Interviewer: The target is a DUF465 domain-containing protein from an Acidobacteriota bacterium: MELADPEIRNILLDESDEFLGLVRQHAGFECRLEELAKMPAPTEEEWIEEIQLKKHKLVLKDQMATLIRDYRREKLAVTH

The starting binder is an antibody Fv: VH: EVKLVESGGDLVKPGGSLKLSCAASGFTFSKEDMSWVRQTPDKRLEWVATISRTGNEKYYPDSVKGRFTISRDNAKNTLYLQIDSLKSEDTAIYFCARRKLNSPNGYWGQGTSVTVSS VL: DIVMTQSPATLSVTPGDRVSLSCRASQTLGIFVHWYQQKSHESPRLLIKFASLLVSGIPSRFSGSGSGSDFTLSINSVEPEDVGVYYCQNIFTDPLTFGGGTKLEIK

Here is the predicted structure of the unmutated complex.
């Protein structure tokens, strides 16, 4: 029986230090982006930082998706 | 079964010192970050120290920094908390805890009581 | 340090009531909040992991929500055995600070 993505995320939160680390980094980038969004007159350096953080968040989401797919593939291999 | 047993609490005078111990079993102690949490008489919980699994990194809140020292002996599966320069506000029940809480039996022992009174 | 603010301080209810306990963090924490229950003369026990994951063996009447800086523990239908103090905890970054607690009591 195939698990849904949210169910696999919950399993990985408990079982994977790597997955938990990615979720933690993503939350840290969101916290910094919220701080930047509150600034009324950001510097050029702060604009660059915002862009880089958004790019890094996308990389983290891709890495999380990869771990979810790898987990599903591992479970399918065991059931064959 | 995860089991954490704290000991070493006592009645002490201000300015005194104590060393608390926590005996761990039921998990691979050397692979876990560990913490001490205290509960003051007003029932507030305060996290007072964290140590990495190797013992190389230690963290404290400002309220205890410089007076408290967390340590571990992975060969003996034992966590320690050295408490120096005790103050009345250090009166509490001290619990040892794993940083990750996945066991249905809980991660905290019954605690050890420290009372600082003249 | 991250400040965790719980409200109300005390909640008096009748068995069967639906209740919600609030926890507000001084910064965004994502899902990195745990909830604990402490009954009289016992050590705290973990109820909810990562804001919303119910610990195995905890009754399904308990649930958690939130994914930013506002978190809620809900009890769908309070039972007399639920009397105790409930704490939220920052698990995002050290120091792993706790809220001041919400005492749940029966009228």
């Amino acid at each position: 029986m195939e698990l849904a993505d949210p169910e696999i995320r919950n399993i990985l939160l408990d079982e994977s230090d790597e997955f938990l680390g990615l979720v933690r980094q993503h939350a840290g980038f969101e916290c910094r982006l919220e701080e930047l969004a509150k600034m009324p007159a950001p510097t050029e350096e702060e604009w660059i930082e915002e862009i880089q953080l958004k790019k890094h968040k996308l990389v983290l989401k891709d890495q999380m998706a990869t771990l979810i797919r790898d987990y599903r593939r591992e479970k399918l291999a065991v059931t064959h | 079964e995860v089991k954490l047993v704290e000991s070493g609490g006592d009645l002490v005078k201000p300015g005194g010192s104590l060393k608390l111990s926590c005996a761990a079993s039921g998990f691979t102690f050397s692979k876990e970050d560990m913490s001490w949490v205290r509960q003051t008489p007003d029932k507030r919980l305060e996290w007072v120290a964290t140590i990495s699994r190797t013992g190389n990194e230690k963290y404290y809140p400002d309220s205890v920094k410089g007076r408290f020292t967390i340590s571990r002996d992975n060969a003996k599966n034992t966590l320690y908390l050295q408490i120096d320069s005790l103050k009345s506000e250090d009166t509490a029940i001290y619990f040892c805890a794993r940083r990750k809480l996945n066991s249905p039996n809980g991660y905290w022992g019954q605690g050890t009581s420290v009372t600082v009174s003249s | 340090d991250i400040v965790m603010t719980q409200s109300p301080a005390t909640l008096s209810v009748t068995p069967g009531d639906r209740v919600s306990l609030s926890c507000r963090a001084s910064q965004t924490l994502g899902i990195f909040v745990h909830w604990y229950q402490q009954k009289s003369h016992e050590s705290p026990r973990l109820l909810i992991k990562f804001a919303s994951l119910l610990v195995s063996g905890i009754p399904s009447r308990f649930s958690g929500s939130g994914s930013g800086s506002d978190f809620t523990l809900s009890i769908n239908s309070v039972e007399p055995e639920d009397v105790g103090v409930y704490y939220c905890q920052n698990i995002f970054t050290d120091p792993l600070t706790f809220g001041g607690g919400t005492k749940l009591e029966i009228k």

Where do they meet?

Designer: On a helical surface, where the light chain covers target Leu13, Leu20, Val23 and Ala27 and reaches charged Asp14, Arg24 and Glu34. Binder residues carry H: or L: for heavy or light chain, numbered sequentially along each; target residues have no prefix. Nothing here has been made or assayed, so structures and outcomes alike are predictions.

Interviewer: What happens with L:L29R and L:F32L?

Designer: In CDR-L1, L:Leu29 grazes Ala27, while L:Phe32 rests against Leu20, Val23, Arg24 and Ala27. The pair is predicted to be very harmful. No reliable pose emerges; a charge replacing leucine may unsettle the loop, but neither substitution is isolated.

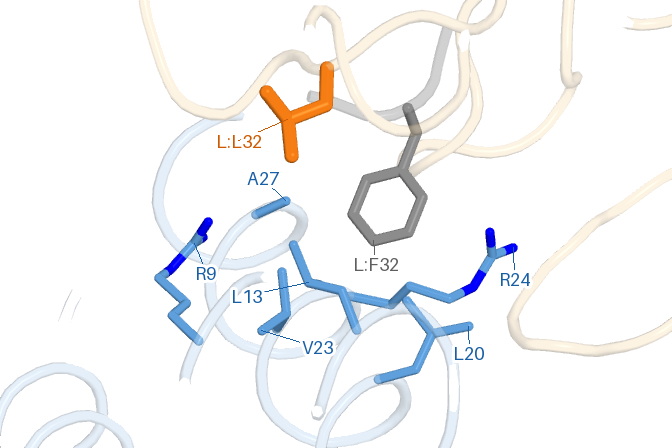
L:F32L near Leu20, Val23 and Arg24, with the old side chain gray, the new orange and target residues blue. Throughout, dashed lines are the polar contacts of just the one model drawn; the text goes by what most predictions agree on, which may be fewer bonds.

Interviewer: And H:R53K with L:I91V?

Designer: H:Arg53 has no lasting contact, and L:Ile91 in CDR-L3 makes a backbone hydrogen bond to Arg24. This mutant is predicted to be helpful and becomes the working design. The contacts are unchanged, leaving the gain unexplained.

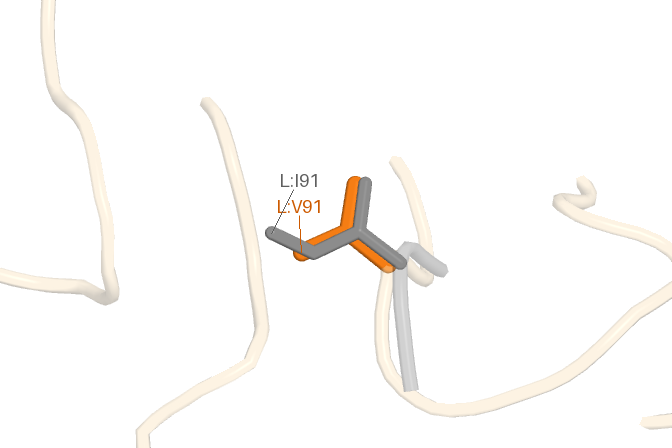
L:I91V, with no target residue near enough to draw.

Interviewer: What about L:G30A and L:L53I?

Designer: L:Gly30 brushes Ala27, and L:Leu53 in CDR-L2 lies against Asn10. Together the substitutions are predicted to be harmful and are dropped. Alanine settles on Ala27 and isoleucine keeps Asn10, so the contacts offer no reason.

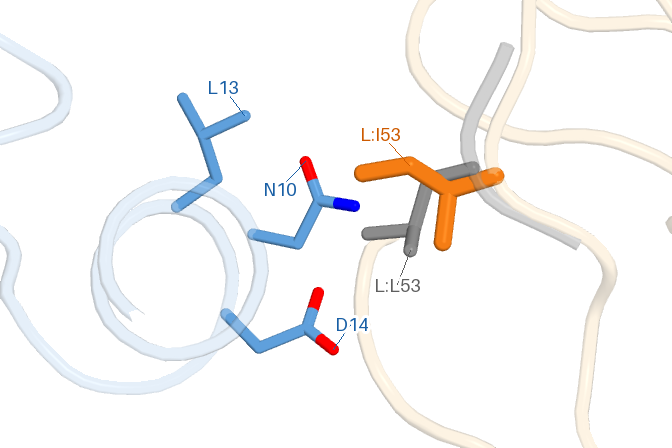
L:L53I beside Asn10, Leu13 and Asp14.

Interviewer: Suppose L:L53I comes with L:A51K, L:S52N and L:T93S?

Designer: Of the old residues, only L:Leu53 steadily touches the target, at Asn10. Predicted to be helpful, this set becomes the working design. Isoleucine keeps that contact, and the others still make none. Elsewhere, L:Gln27 meets Cys31 and L:Thr28 gains a hydrogen bond to Glu34, suggesting an indirect adjustment of CDR-L1.

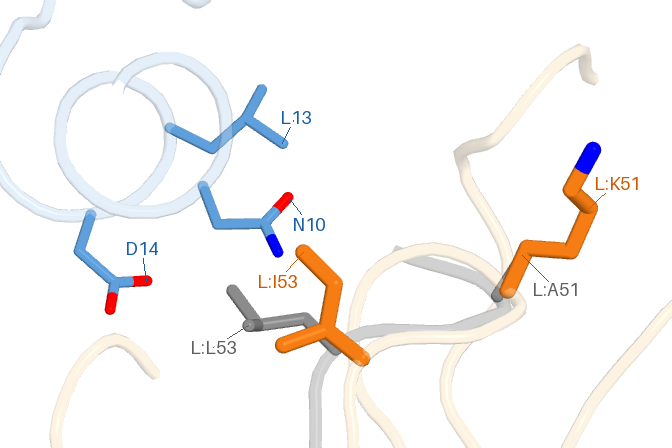
L:L53I and L:A51K, with Asn10, Leu13 and Asp14.

Interviewer: How about H:K53F, H:N102D, L:I31P and L:F92A?

Designer: H:Lys53 skims Asp17, and H:Asn102 skims Leu13 and Asp14. L:Ile31 covers Leu13 and Val23; L:Phe92 covers Arg24, Ala27 and Gly28, with a backbone hydrogen bond to Arg24. The combination is predicted to be severely harmful. It has no dependable pose, perhaps because it strips hydrophobic bulk and puts an acid near Asp14.

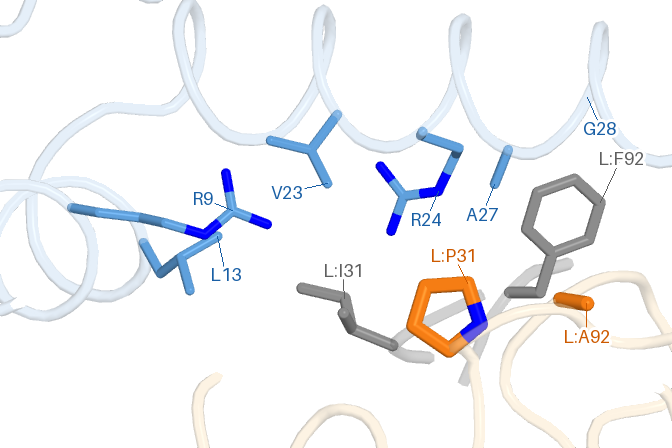
L:I31P and L:F92A overlaid on the working design's pose, near Leu13, Val23, Arg24 and Ala27.

Interviewer: What of L:T28V, L:F50Y, L:I53L and L:F92G?

Designer: L:Thr28 touches Cys31 and hydrogen-bonds to Glu34, L:Phe50 covers Leu13 and Leu20, L:Ile53 meets Asn10, and L:Phe92 lies over Arg24, Ala27 and Gly28. This mutant is predicted to be very harmful, with no convincing placement. Valine lacks threonine's hydroxyl and glycine removes an entire ring; either could contribute.

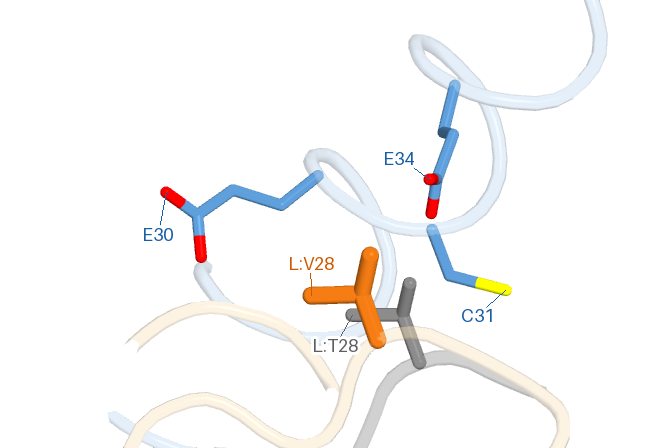
L:T28V beside Glu30, Cys31 and Glu34.

Interviewer: And L:G30A paired with L:F32L?

Designer: L:Gly30 just reaches Ala27, and L:Phe32 spans Leu20, Val23, Arg24 and Ala27. The pair is predicted to be harmless but no better, so the working design stays. Leucine retains only Val23 and Arg24, and L:Phe92 stops leaning on Arg24. Alanine's closer fit against Ala27 may compensate.

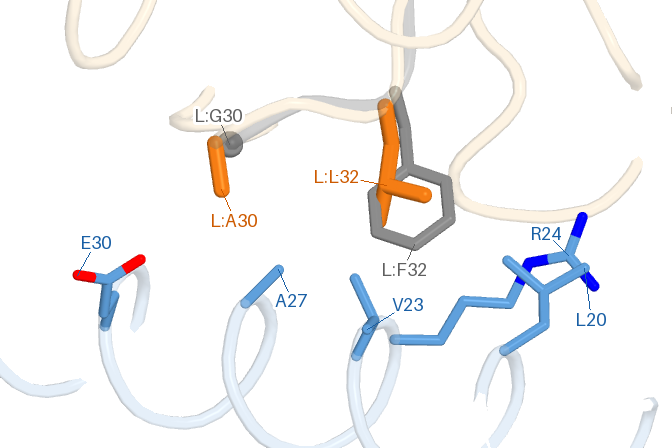
L:F32L and L:G30A near Leu20, Val23, Arg24 and Ala27.

Interviewer: What if H:N102P accompanies L:F32L instead?

Designer: H:Asn102 in CDR-H3 grazes Leu13 and Asp14, and L:Phe32 spans the same patch. This too is predicted to be harmless, without being adopted. Proline makes no steady contact, leucine holds Val23 and Arg24, and L:Phe92 again loses its packing against Arg24. The ring of L:Phe32 seems dispensable, which casts suspicion on L:L29R in the first mutant.

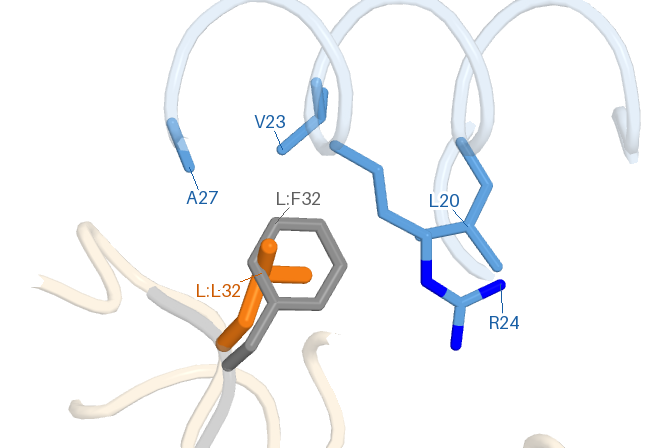
L:F32L among Leu20, Val23, Arg24 and Ala27.

Interviewer: How do L:T28D and L:G30L fare?

Designer: L:Thr28 meets Cys31 and bonds to Glu34, while L:Gly30 sits by Ala27. Replacing both is predicted to be highly harmful, and no credible pose remains. Aspartate could repel Glu34, and leucine may crowd a spot that suits small residues.

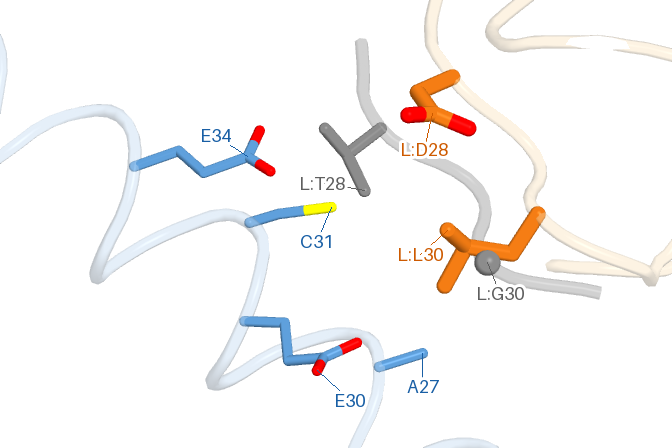
L:T28D and L:G30L with Ala27, Glu30, Cys31 and Glu34.

Interviewer: What about L:F50R and L:I53R?

Designer: L:Phe50 covers Leu13 and Leu20, and L:Ile53 touches Asn10. These substitutions are predicted to be very harmful. L:Arg53 keeps Asn10; L:Arg50 keeps Leu13 and forms a salt bridge with Asp14, but loses Leu20. A new charge pair apparently cannot replace hydrophobic cover here, though either arginine may share the blame.

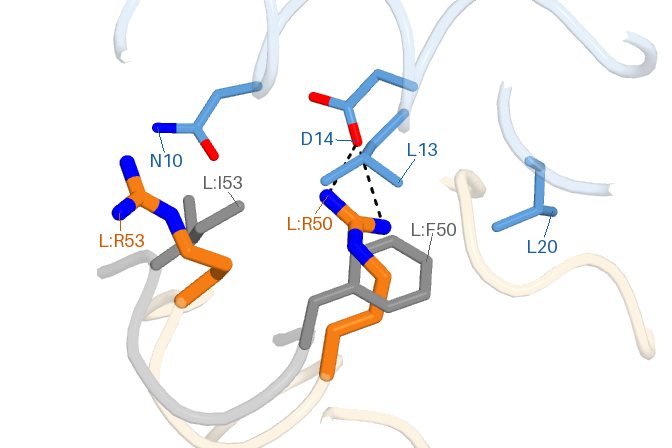
L:F50R and L:I53R near Asn10, Leu13, Asp14 and Leu20.

Interviewer: And L:L29M, L:G30P, L:F32Y and L:K49R?

Designer: L:Leu29 and L:Gly30 brush Ala27, L:Phe32 covers the patch around Val23, and framework L:Lys49 forms a salt bridge with Asp14. The set is predicted to be severely harmful. Without a trustworthy pose the cause is uncertain; proline might distort CDR-L1, or tyrosine bury a hydroxyl unfavorably.

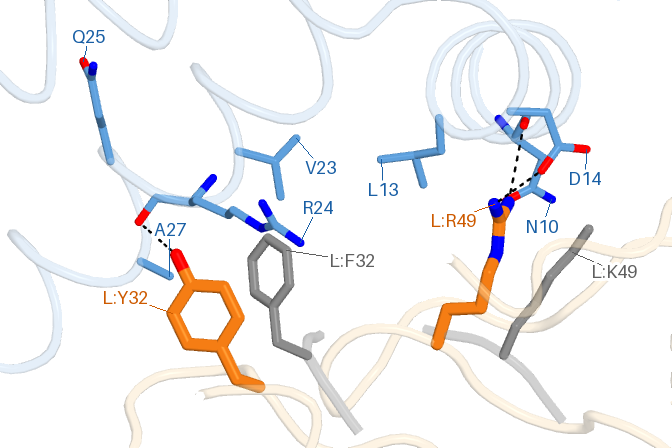
L:F32Y and L:K49R with Asp14, Val23, Arg24 and Ala27.

Interviewer: What comes of H:N102S, L:G30A, L:F32L and L:P95L?

Designer: H:Asn102 skims Leu13 and Asp14, L:Gly30 skims Ala27, L:Phe32 covers its usual patch, and L:Pro95 has no steady contact. This mutant is predicted to be helpful and becomes the working design. L:Ala30 grazes Ala27 and Glu30, L:Leu32 holds Val23 and Arg24, and neither H:Ser102 nor L:Leu95 steadily touches the target.

Around them, H:Arg99 replaces H:Lys100 in a salt bridge with Asp17, L:Lys49 nestles against Asp14, and Arg24 gains a salt bridge with L:Asp94 while losing packing from L:Phe92. Since the CDR-L1 pair alone is neutral, the other substitutions may help by reshaping the CDR3 loops.

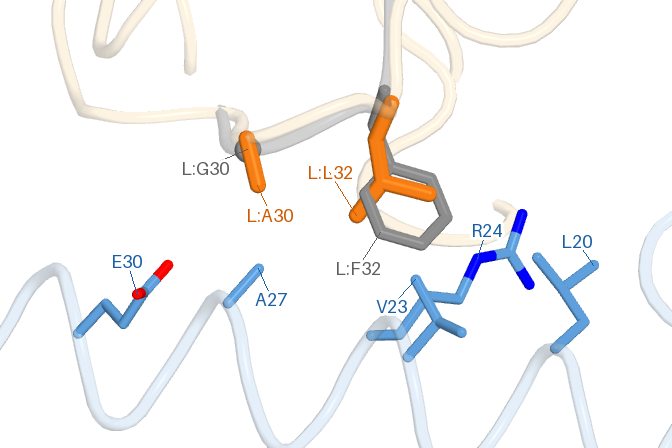
L:F32L and L:G30A beside Val23, Arg24, Ala27 and Glu30.

Interviewer: How about H:R99K with L:V91E?

Designer: H:Arg99 pairs with Asp17, and L:Val91 makes a backbone hydrogen bond to Arg24. The change is predicted to be harmful. Glutamate keeps that bond and adds a salt bridge to Arg24, but lysine lets go of Asp17, and L:Lys49 loses its packing against Asp14. Those losses may outweigh the new bridge.

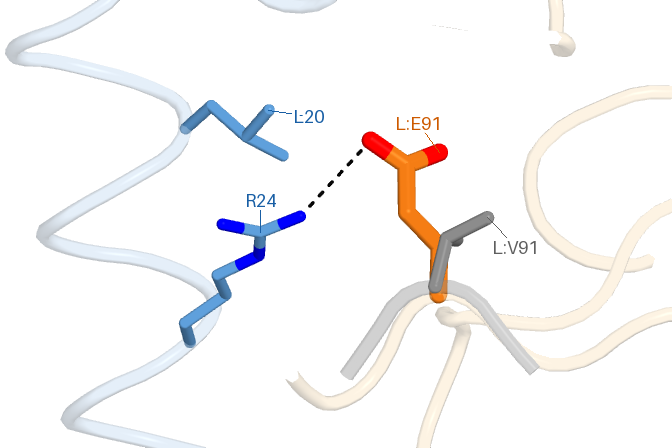
L:V91E near Leu20 and Arg24.

Interviewer: What about L:T28Q, L:I31F, L:I53G and L:V91A?

Designer: L:Thr28 engages Cys31 and Glu34, L:Ile31 covers Leu13 and Val23, L:Ile53 meets Asn10, and L:Val91 bonds to Arg24. Together the substitutions are predicted to be very harmful. Glutamine and alanine preserve the hydrogen bonds, but phenylalanine loses Leu13, glycine loses Asn10, and L:Lys49 no longer presses against Asp14. Thinner packing at that end of the site is a plausible cause.

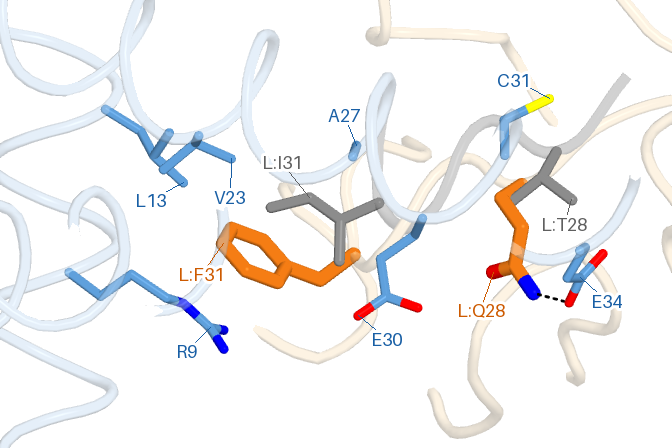
L:T28Q and L:I31F with Leu13, Val23, Cys31 and Glu34.

Interviewer: And H:R99I, L:F92E, L:S93E and L:D94E?

Designer: H:Arg99 pairs with Asp17 and L:Asp94 with Arg24. L:Phe92 and L:Ser93 make backbone hydrogen bonds to Arg24, and the ring covers Ala27 and Gly28. Predicted to be highly harmful, this mutant finds no reliable pose. It removes the ring and Asp17's partner, and its clustered acids may repel one another.

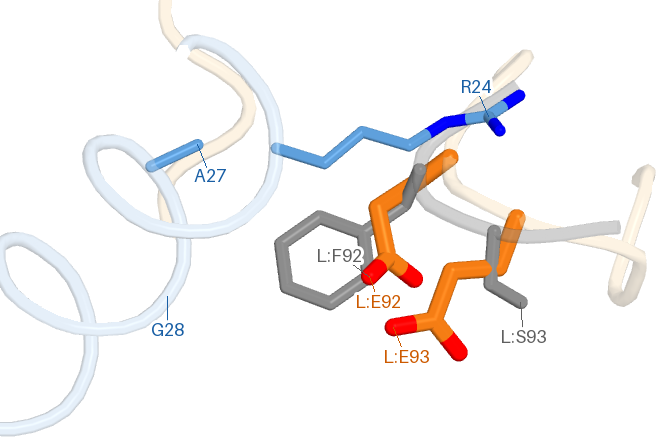
L:F92E and L:S93E near Arg24, Ala27 and Gly28.

Interviewer: What happens with L:Q27A, L:L29H, L:L32F and L:F92Y?

Designer: L:Gln27 touches Cys31, L:Leu29 grazes Ala27, L:Leu32 meets Val23 and Arg24, and L:Phe92 bonds to Arg24 while covering Ala27 and Gly28. The combination is predicted to be very harmful, leaving no dependable pose. Earlier working designs accommodate L:Phe32, so the other substitutions seem likelier causes.

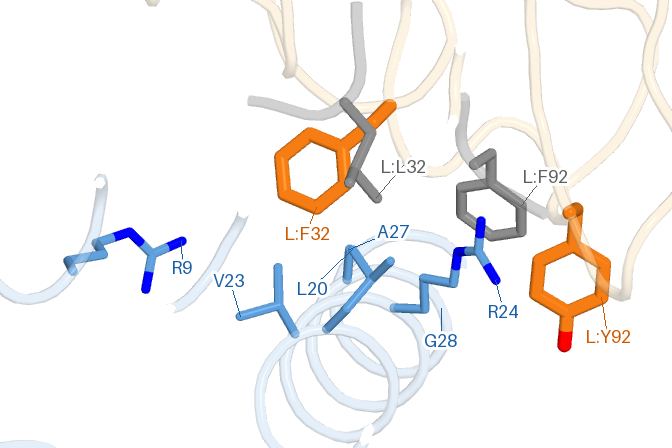
L:L32F and L:F92Y with Val23, Arg24, Ala27 and Gly28.

Interviewer: Which design comes out best overall?

Designer: The one carrying H:R53K, H:N102S, L:G30A, L:F32L, L:A51K, L:S52N, L:L53I, L:I91V, L:T93S and L:P95L. It is predicted to be far better than the start, with moderate confidence in its interface: VH: EVKLVESGGDLVKPGGSLKLSCAASGFTFSKEDMSWVRQTPDKRLEWVATISKTGNEKYYPDSVKGRFTISRDNAKNTLYLQIDSLKSEDTAIYFCARRKLSSPNGYWGQGTSVTVSS VL: DIVMTQSPATLSVTPGDRVSLSCRASQTLAILVHWYQQKSHESPRLLIKFKNILVSGIPSRFSGSGSGSDFTLSINSVEPEDVGVYYCQNVFSDLLTFGGGTKLEIK

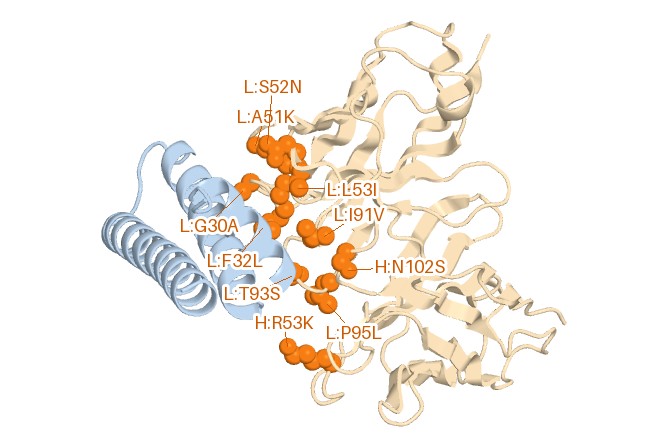
The final complex, with the target pale blue, the binder pale orange and side chains differing from the start as orange spheres.

Interviewer: So what does this target want from a binder?

Designer: The predictions favor a hydrophobic center: L:Ile31 and L:Phe50 over Leu13, Leu20 and Val23, leucine or phenylalanine at L:32, and L:Phe92 over Ala27 and Gly28. Isoleucine or leucine at L:53 covers Asn10.

Around that center, they favor matched polar partners. L:Lys49 pairs with Asp14, H:Lys53 and H:Arg99 pair with Asp17, and L:Thr28 hydrogen-bonds to Glu34 while joining L:Gln27 against Cys31. Arg24 takes backbone hydrogen bonds from L:91 through L:93 and a salt bridge from L:Asp94.

They also favor keeping L:Leu29 and a small residue at L:30, and avoiding an acid at L:28 or charged or tiny replacements for the central hydrophobic residues. Those cautions are inferences, because every mutant combines substitutions.